Engineer: The target is a ferritin/DPS domain-containing protein: MLEQKLEEILEWLLILSLATKENHWNLRGKEFFYLHEKLDEFHEDITEYADTVAERARAREMYLAPKVSYEFSGESVSYLQVVSGIKSSLESLTMVLSGAIFNITDDLATQDVLIEIKRGVDKWLWMFTESAR

The starting binder is an antibody Fv, numbered sequentially along each chain: VH: QVQLVQSGAEVKKPGASVKVSCKAFGYIFTDYSIHWVRQAPGQGLEWVGWIHPFLGRTNYAQKFQGRVTMTRDTSISTAYMELSRLRSDDTAVYYCARLAYEEIRLDIWGQGTMVTVSS VL: DIQMTQSPSSVSASVGDRVTIACRASESIGNYLNWYQQRPGKAPQLLIYARSNLASGVPSRFSGSGSGTDFTLTINSLQPEDFATYYCQQSLLSPFTFGGGTKLEIK

Computed backbone of the complex, before any changes:
């Protein structure tokens, strides 16, 4: 149960990191310089969150085995496609995090780790929400 | 106008598979997850799972693990639900519904697809 | 999995009556509760979300209340068009389970 929830979160983070890099590569348009750089900042944070989840699992003597599948589109993307897609992905991720946090009441250290990650995810969600306006 | 339009009714034999489609209109398909809910005749609503169209991530109710596959084709704004190894108790109307993230709700529903499993 | 229990399974009432429908969760779900209305032969429609917020176009005679594990849908001054089945749903944790439904019949 705990292991499965951490695997789900790790899968989300890893898949989102791949999608973010694809968008970073294939972005076109007026906002390229700004968004290209911001996507790398976002990717760095997402990767750190993934590492944190995996290492917390190891501290609990769990070995997570995330199933990662991502189809690269191979197509250029616009500013609105990128920000809207990441916004919707973060909406789903913060929902998954909230459910896990609520369910993990007897492991305060793991709960605290997930709360910290959720704060970061919610901050990026705010940023991408404003960018999608 | 925002809407979800589902594929037509299906009649299948036990052991077969069915694939139901759900095409989105009037909104950005990749911005919202699609949930699948079924309703057996005279019964209540049963949550099957969801797919996030942007990433292709899925989540299935344990009851359907190993038998259900949810996919999408973002180029035609269409989500799919495939249910395999059909049994007579899989006879139901299958709905797709869009999740509105703000306060987590299913705000738009498809018209439903009747799937009948009989020998 | 969070189990959702609705009561009663059916109710008969007259136009103008006040009707209440109960929904109980097997564990605390905060305010992550939605209500759906399903008219005969139709898909469900969102009625109330996050316990007490009315969906767009829903008349003010509908209200939701409760917290934690015990929730109530109230229809004040029942109208003929309120003939339907009502479902609660928890939206906190996957699987996002539904209650068994309450069929409202107008006398």
């Amino acid at each position: 149960m705990l292991e499965q929830k951490l695997e789900e979160i790790l899968e989300w983070l890893l898949i989102l990191s791949l999608a973010t890099k694809e968008n970073h590569w294939n972005l076109r348009g007026k906002e390229f310089f700004y968004l290209h750089e911001k996507l790398d900042e976002f990717h760095e944070d997402i990767t750190e969150y993934a590492d944190t989840v995996a290492e917390r699992a190891r501290a609990r003597e769990m070995y997570l085995a995330p199933k990662v599948s991502y189809e690269f589109s191979g197509e250029s993307v616009s500013y609105l496609q990128v920000v809207s897609g990441i916004k919707s992905s973060l909406e789903s991720l913060t929902m998954v995090l909230s459910g896990a946090i609520f369910n993990i009441t007897d492991d305060l250290a793991t709960q605290d780790v997930l709360i910290e990650i959720k704060r970061g995810v919610d901050k990026w969600l705010w940023m991408f929400t404003e960018s999608a306006r | 106008q925002v809407q979800l339009v589902q594929s037509g009714a299906e009649v299948k034999k036990p052991g077969a598979s069915v694939k139901v489609s759900c095409k989105a209109f009037g909104y950005i398909f990749t911005d919202y997850s699609i949930h699948w809910v079924r309703q057996a005749p005279g019964q209540g609503l049963e949550w099957v799972g969801w797919i996030h169209p942007f990433l292709g991530r899925t989540n299935y109710a344990q009851k359907f693990q190993g038998r259900v596959t949810m996919t999408r084709d973002t180029s035609i704004s269409t989500a799919y639900m495939e249910l395999s190894r059909l049994r007579s108790d899989d006879t139901a109307v299958y709905y797709c519904a869009r999740l509105a993230y703000e306060e987590i709700r299913l705000d738009i529903w498809g018209q439903g697809t009747m799937v009948t499993v009989s020998s | 999995d969070i189990q959702m229990t609705q009561s009663p399974s059916s109710v008969s009432a007259s136009v103008g009556d006040r009707v209440t429908i109960a929904c109980r969760a097997s564990e605390s779900i905060g305010n992550y509760l939605n209500w759906y209305q399903q008219r005969p032969g139709k898909a469900p429609q969102l009625l109330i979300y996050a316990r007490s917020n009315l969906a767009s176009g829903v008349p003010s005679r509908f209200s939701g209340s409760g917290s934690g594990t015990d929730f109530t849908l109230t229809i004040n001054s029942l109208q003929p068009e309120d003939f339907a089945t009502y479902y609660c749903q928890q939206s906190l944790l996957s699987p996002f389970t539904f209650g068994g439904g309450t069929k409202l019949e107008i006398k």

Where do they meet?

Analyst: On a helical surface of the target. Heavy CDR2 covers target Trp12, Ile15 and Leu16 and the neighbouring Ser88, Ser89 and Ser92. Heavy CDR3 lies against target Glu91, Thr94, Met95 and Leu125, while light CDR3 reaches Phe102. All structures here, and all gains, losses and ties, are computed rather than measured.

Engineer: Taking the start as the baseline, is heavy L55D a tighter or a looser binder?

Analyst: Far looser, by prediction. Heavy Leu55 nestles among target Trp12, Ile15, Leu16 and Ser89, whereas the aspartate variant has no reliable pose. Burying a charge in this largely hydrophobic patch is probably costly.

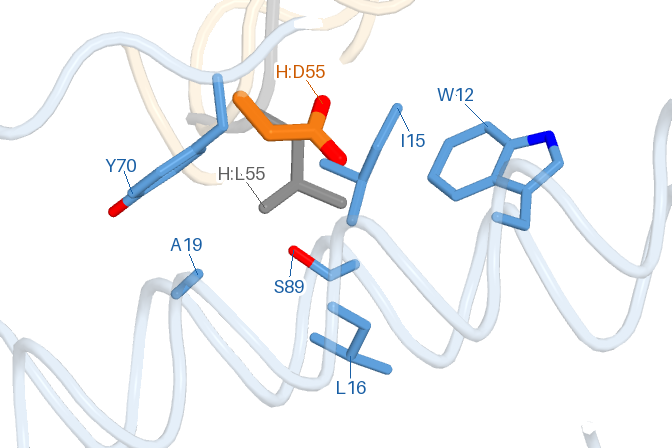
Heavy L55D laid onto the earlier pose, with the old side chain gray, the new one orange and target residues, including Trp12, Ile15 and Leu16, blue. These views use one predicted model apiece and draw its polar contacts as dashes; the text follows the consensus of the predictions, so the two can differ.

Engineer: What would you anticipate from heavy W50V?

Analyst: A decline in predicted binding. Heavy Trp50 rests against target Trp12. The variant cannot be placed with confidence, but valine is plausibly too short to replace that aromatic contact.

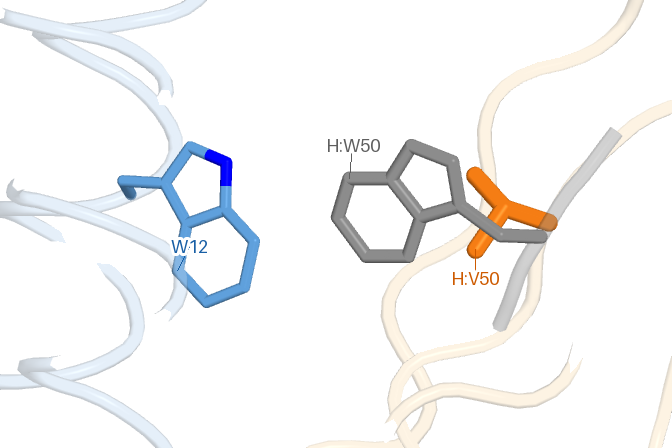
Heavy W50V beside target Trp12.

Engineer: How does heavy R57L affect affinity?

Analyst: No discernible effect is predicted, so the baseline stays. Heavy Arg57 forms a salt bridge with target Glu11 and leans on Trp12 and Ile15. Leucine keeps the packing without the bridge, and heavy His52 loses contact with target Trp12 and Ser89. The charge appears dispensable.

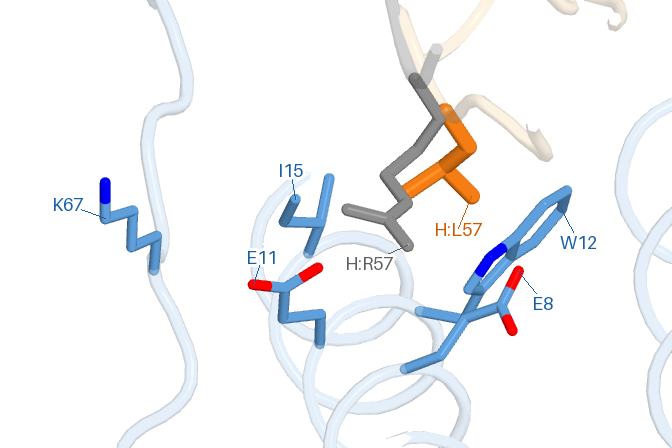
Heavy R57L near target Glu11, Trp12 and Ile15.

Engineer: Does heavy H52Y make the binder more or less effective?

Analyst: Much less effective, as modelled. Heavy His52 touches target Trp12 and hydrogen-bonds to Ser92 and the backbones of Ser88 and Ser89. Tyrosine yields no trustworthy pose, and may be too large for this polar niche.

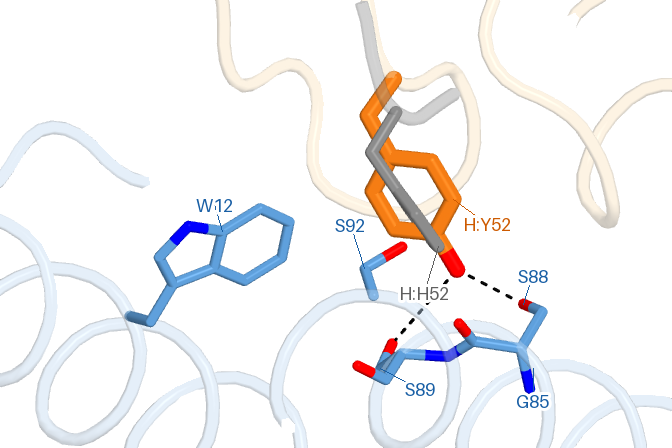
Heavy H52Y among target Trp12, Ser88, Ser89 and Ser92.

Engineer: Evaluate heavy Y101K: better binder, worse or equivalent?

Analyst: A far worse binder is predicted. Heavy Tyr101, in CDR3, lies against target Glu91, Thr94 and Leu125. Lysine could in principle pair with the glutamate, but no dependable pose emerges, suggesting that the flat ring matters more.

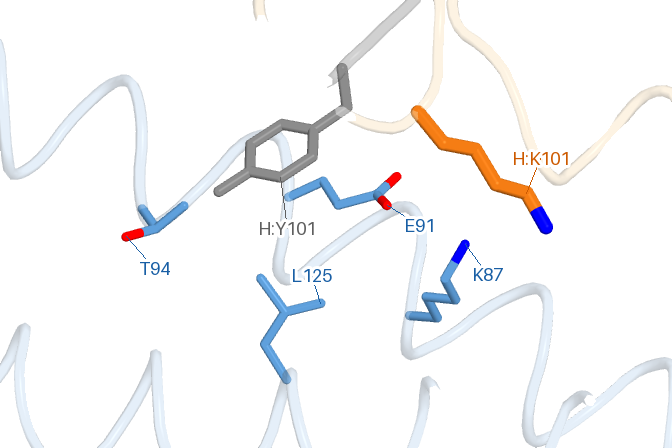
Heavy Y101K with target Lys87, Glu91, Thr94 and Leu125.

Engineer: And heavy W at that position, Y101W: tighter or looser?

Analyst: Much looser in the prediction. With the pose uncertain, nothing establishes that tryptophan preserves the packing on target Glu91, Thr94 and Leu125. Being aromatic seems insufficient, perhaps because the double ring does not fit.

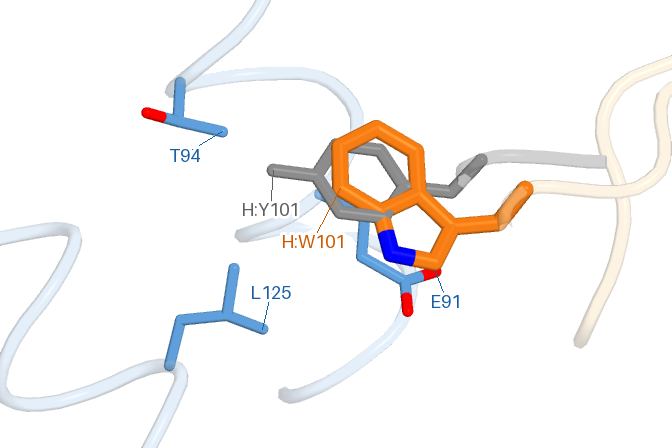
Heavy Y101W with target Glu91, Thr94 and Leu125.

Engineer: What do you expect of heavy D31Y?

Analyst: A decline in computed binding. Heavy Asp31, in CDR1, only grazes target Ser84, Gly85, Ser88 and Glu91. The variant's placement is unresolved, though a bulky ring may crowd this helix.

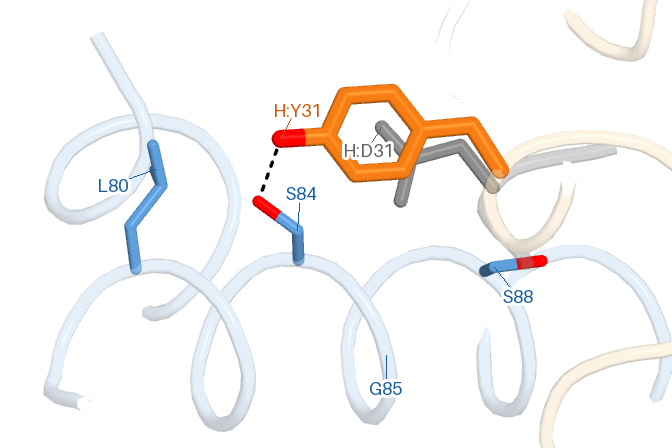
Heavy D31Y near target Leu80, Ser84, Gly85 and Ser88.

Engineer: Evaluate the effect of heavy T30I on affinity.

Analyst: Predicted affinity increases, and this variant becomes the baseline. Heavy Thr30 hydrogen-bonds through its backbone to target Ser88. Isoleucine retains that bond and adds packing against Gln81 and Ser84, so its greater nonpolar surface is the likely benefit.

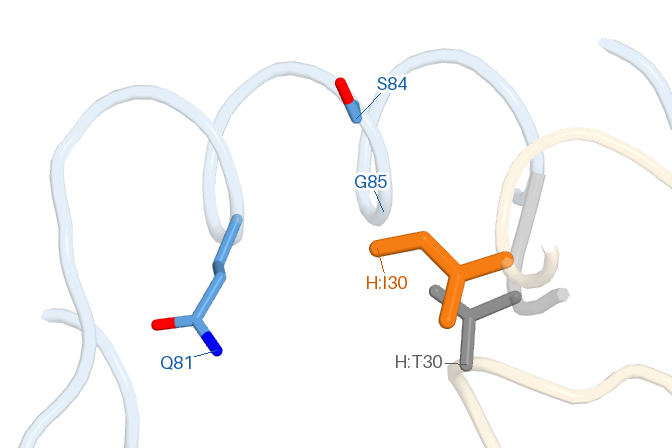
Heavy T30I beside target Gln81, Ser84 and Gly85.

Engineer: Does heavy R57W change how effectively it binds?

Analyst: No, it is modelled as about equally effective and is not kept. Tryptophan stays on target Trp12 but trades the Glu11 salt bridge and Ile15 contact for target Ser89, Ser92 and Leu93. The pose shifts, and heavy His52 loses its Trp12 packing and its bonds to the target backbone. Gains and losses may cancel.

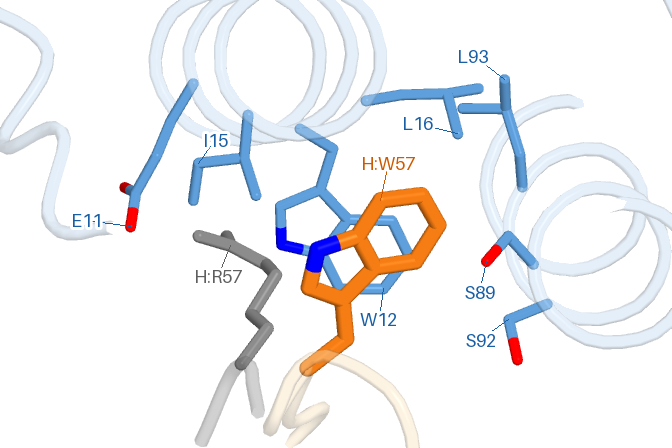
Heavy R57W with target Glu11, Trp12, Ser89, Ser92 and Leu93.

Engineer: Is heavy D31S better, worse or equivalent?

Analyst: A better binder by prediction, so it joins heavy T30I in the baseline. Serine, like aspartate, merely brushes target Ser84, Ser88 and Glu91, so the contacts do not explain the gain. It may help to remove a negative charge near Glu91 without adding tyrosine's bulk.

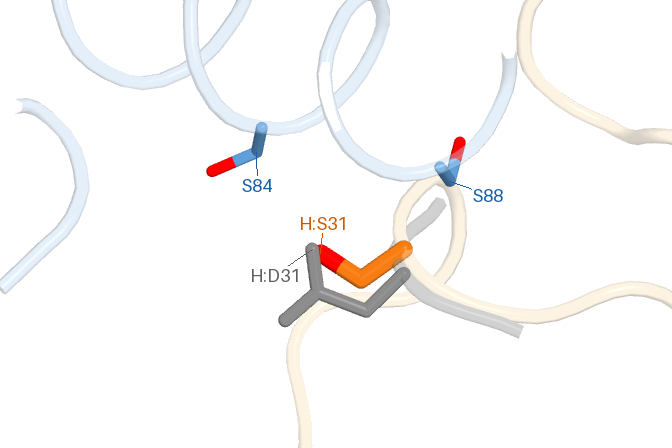
Heavy D31S beside target Ser84 and Ser88.

Engineer: Relative to that baseline, is heavy H52N tighter or looser?

Analyst: Far tighter, as computed, and it is carried forward. Asparagine keeps histidine's contact with target Trp12 and hydrogen bonds to Ser88, lets go of Ser89, and both touches and hydrogen-bonds to Ser92.

Nearby, heavy Ser33 now bonds to target Ser92, the heavy Ser31 backbone bonds to target Lys87, and heavy Ile30 meets target Gly85. Heavy Phe54, heavy Ile104 and light Leu92 lose contact with target Ile86, Met95 and Phe102, respectively. A compact polar residue probably lets the heavy loops settle against the serines, consistent with tyrosine's poor showing.

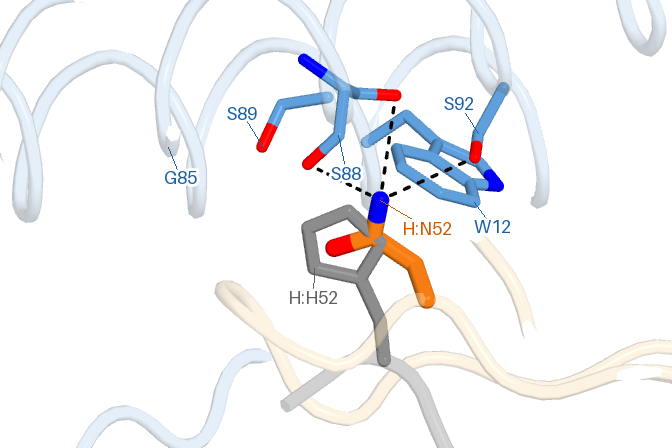
Heavy H52N among target Trp12, Ser88, Ser89 and Ser92.

Engineer: What outcome would you anticipate for heavy L99D?

Analyst: A predicted decline. Heavy Leu99 presses against target Met95, while aspartate finds no lasting partner. Heavy Trp50 also loses target Val96, and heavy Tyr101 loses Met95. New contacts from heavy Ile104 and light Leu92 and Leu93 apparently do not compensate. The methionine likely prefers a nonpolar neighbour.

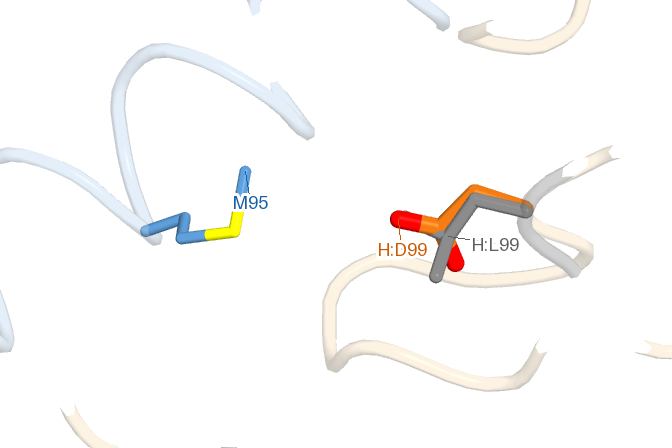
Heavy L99D beside target Met95.

Engineer: What does heavy Y101F do to affinity?

Analyst: Nothing discernible in the prediction, so tyrosine stays. Phenylalanine covers the same target Glu91, Thr94, Met95 and Leu125, although the heavy Ser31 backbone bond to target Lys87 goes. Together with lysine and tryptophan, this suggests that ring shape counts and the hydroxyl is optional.

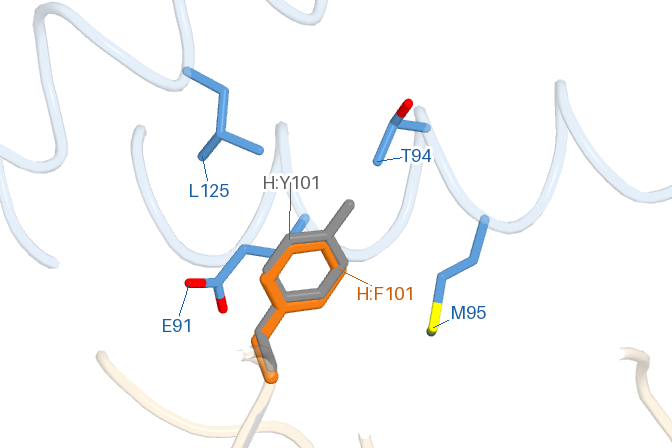
Heavy Y101F with target Glu91, Thr94, Met95 and Leu125.

Engineer: Does heavy F54Y leave the binder more or less effective?

Analyst: About equally effective, as modelled, and the baseline holds. Heavy Phe54 touches target Ala19 and Gly85. Tyrosine keeps Gly85 and exchanges the Ala19 contact for a hydrogen bond to Asn23, while heavy Arg57 adds packing on target Glu11. The new bond may only repay the cost of taking the hydroxyl out of water.

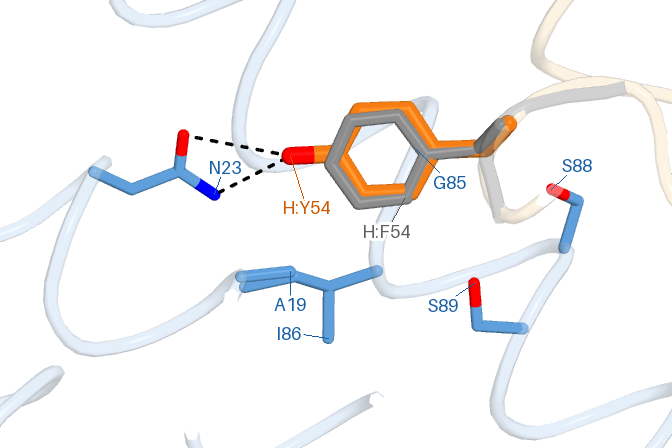
Heavy F54Y near target Ala19, Asn23 and Gly85.

Engineer: Evaluate heavy R57L on the present baseline: better, worse or equivalent?

Analyst: Equivalent in predicted binding, so arginine remains. Leucine lies against target Glu11, Trp12 and Ile15 without the salt bridge. Heavy Ser31 and Asn52 give up some hydrogen bonding, and heavy Trp50 leaves target Val96. Again, packing seems sufficient here.

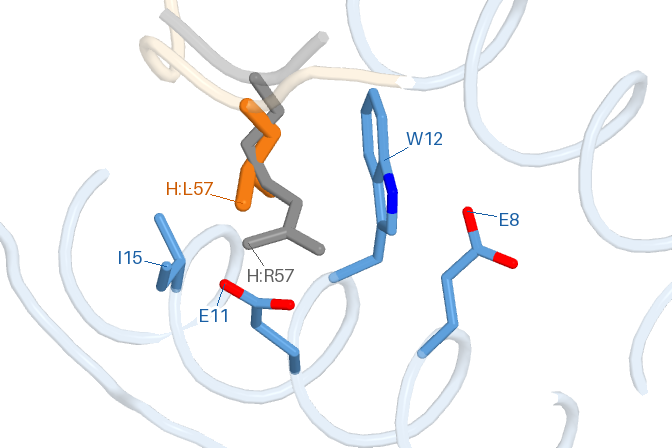
Heavy R57L near target Glu8, Glu11, Trp12 and Ile15.

Engineer: Is heavy I30V tighter or looser?

Analyst: Neither; computed affinity roughly matches the baseline, which keeps isoleucine. Valine preserves the backbone bond to target Ser88 and the Gly85 contact, touching Ser84 instead of Gln81. Heavy Asn52 gains a bond to target Ser89, and heavy Phe54 loses target Ala19. Either branched, nonpolar residue seems to suit.

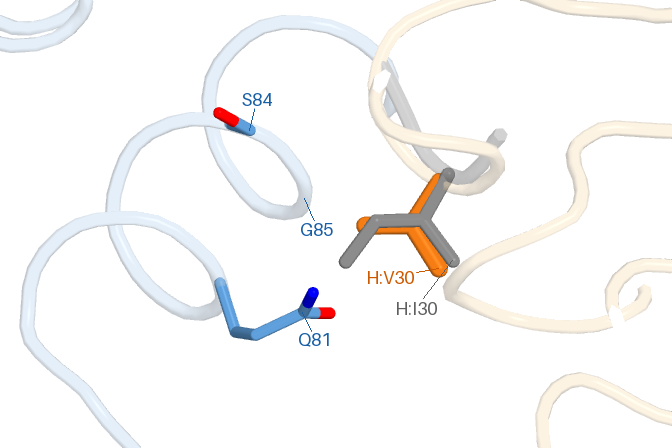
Heavy I30V beside target Gln81, Ser84 and Gly85.

Engineer: What would you expect from heavy L55S?

Analyst: A steep decline in predicted binding. Where leucine fits against target Trp12, Ile15, Leu16 and Ser89, serine loses Leu16 and scarcely reaches the rest. Heavy Phe54 picks up target Ile86 and Ser89, while heavy Ser31 loses its backbone bond to target Lys87. Since neutral serine suffers as aspartate does, lost hydrophobic packing is the likely shared cause.

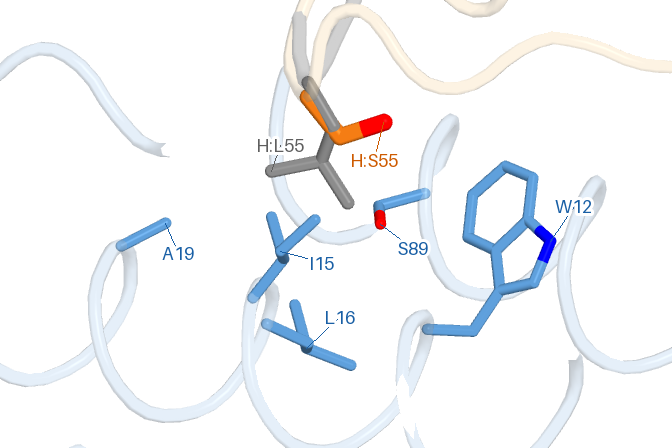
Heavy L55S among target Trp12, Ile15, Leu16 and Ser89.

Engineer: Which design ranks highest overall?

Analyst: The variant with heavy T30I+D31S+H52N, predicted to bind far better than the start, with a confidently modelled interface: VH: QVQLVQSGAEVKKPGASVKVSCKAFGYIFISYSIHWVRQAPGQGLEWVGWINPFLGRTNYAQKFQGRVTMTRDTSISTAYMELSRLRSDDTAVYYCARLAYEEIRLDIWGQGTMVTVSS VL: DIQMTQSPSSVSASVGDRVTIACRASESIGNYLNWYQQRPGKAPQLLIYARSNLASGVPSRFSGSGSGTDFTLTINSLQPEDFATYYCQQSLLSPFTFGGGTKLEIK

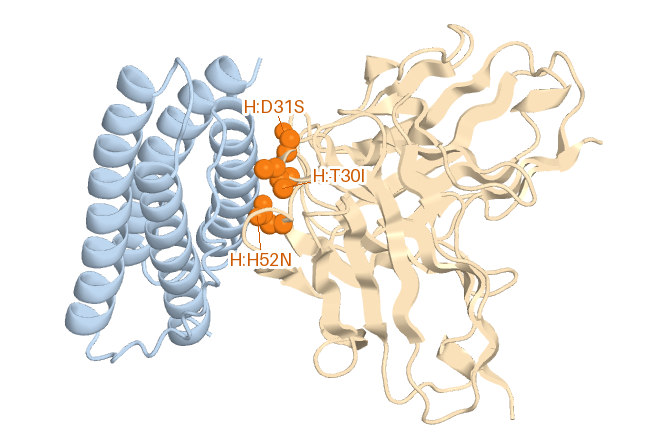
The whole final complex, with the target pale blue, the binder pale orange and the side chains that differ from the start as orange spheres.

Engineer: So what does this target want from a binder?

Analyst: The predictions favor hydrophobic packing on either side of a compact polar centre. On one side, heavy Leu55 and Trp50 cover the patch around target Trp12. On the other, heavy Leu99 meets target Met95, alongside tyrosine or phenylalanine at heavy 101. Between them, asparagine at heavy 52 hydrogen-bonds to target Ser88 and Ser92. Further along that helix, isoleucine or valine suits heavy 30, and small, neutral serine suits heavy 31.

Heavy 57 tolerates arginine, leucine or tryptophan, and heavy 54 phenylalanine or tyrosine. The substitutions predicted to hurt are aspartate or serine at heavy 55, charged residues at heavy 99 or 101, valine at heavy 50, and larger rings at heavy 31, 52 or 101.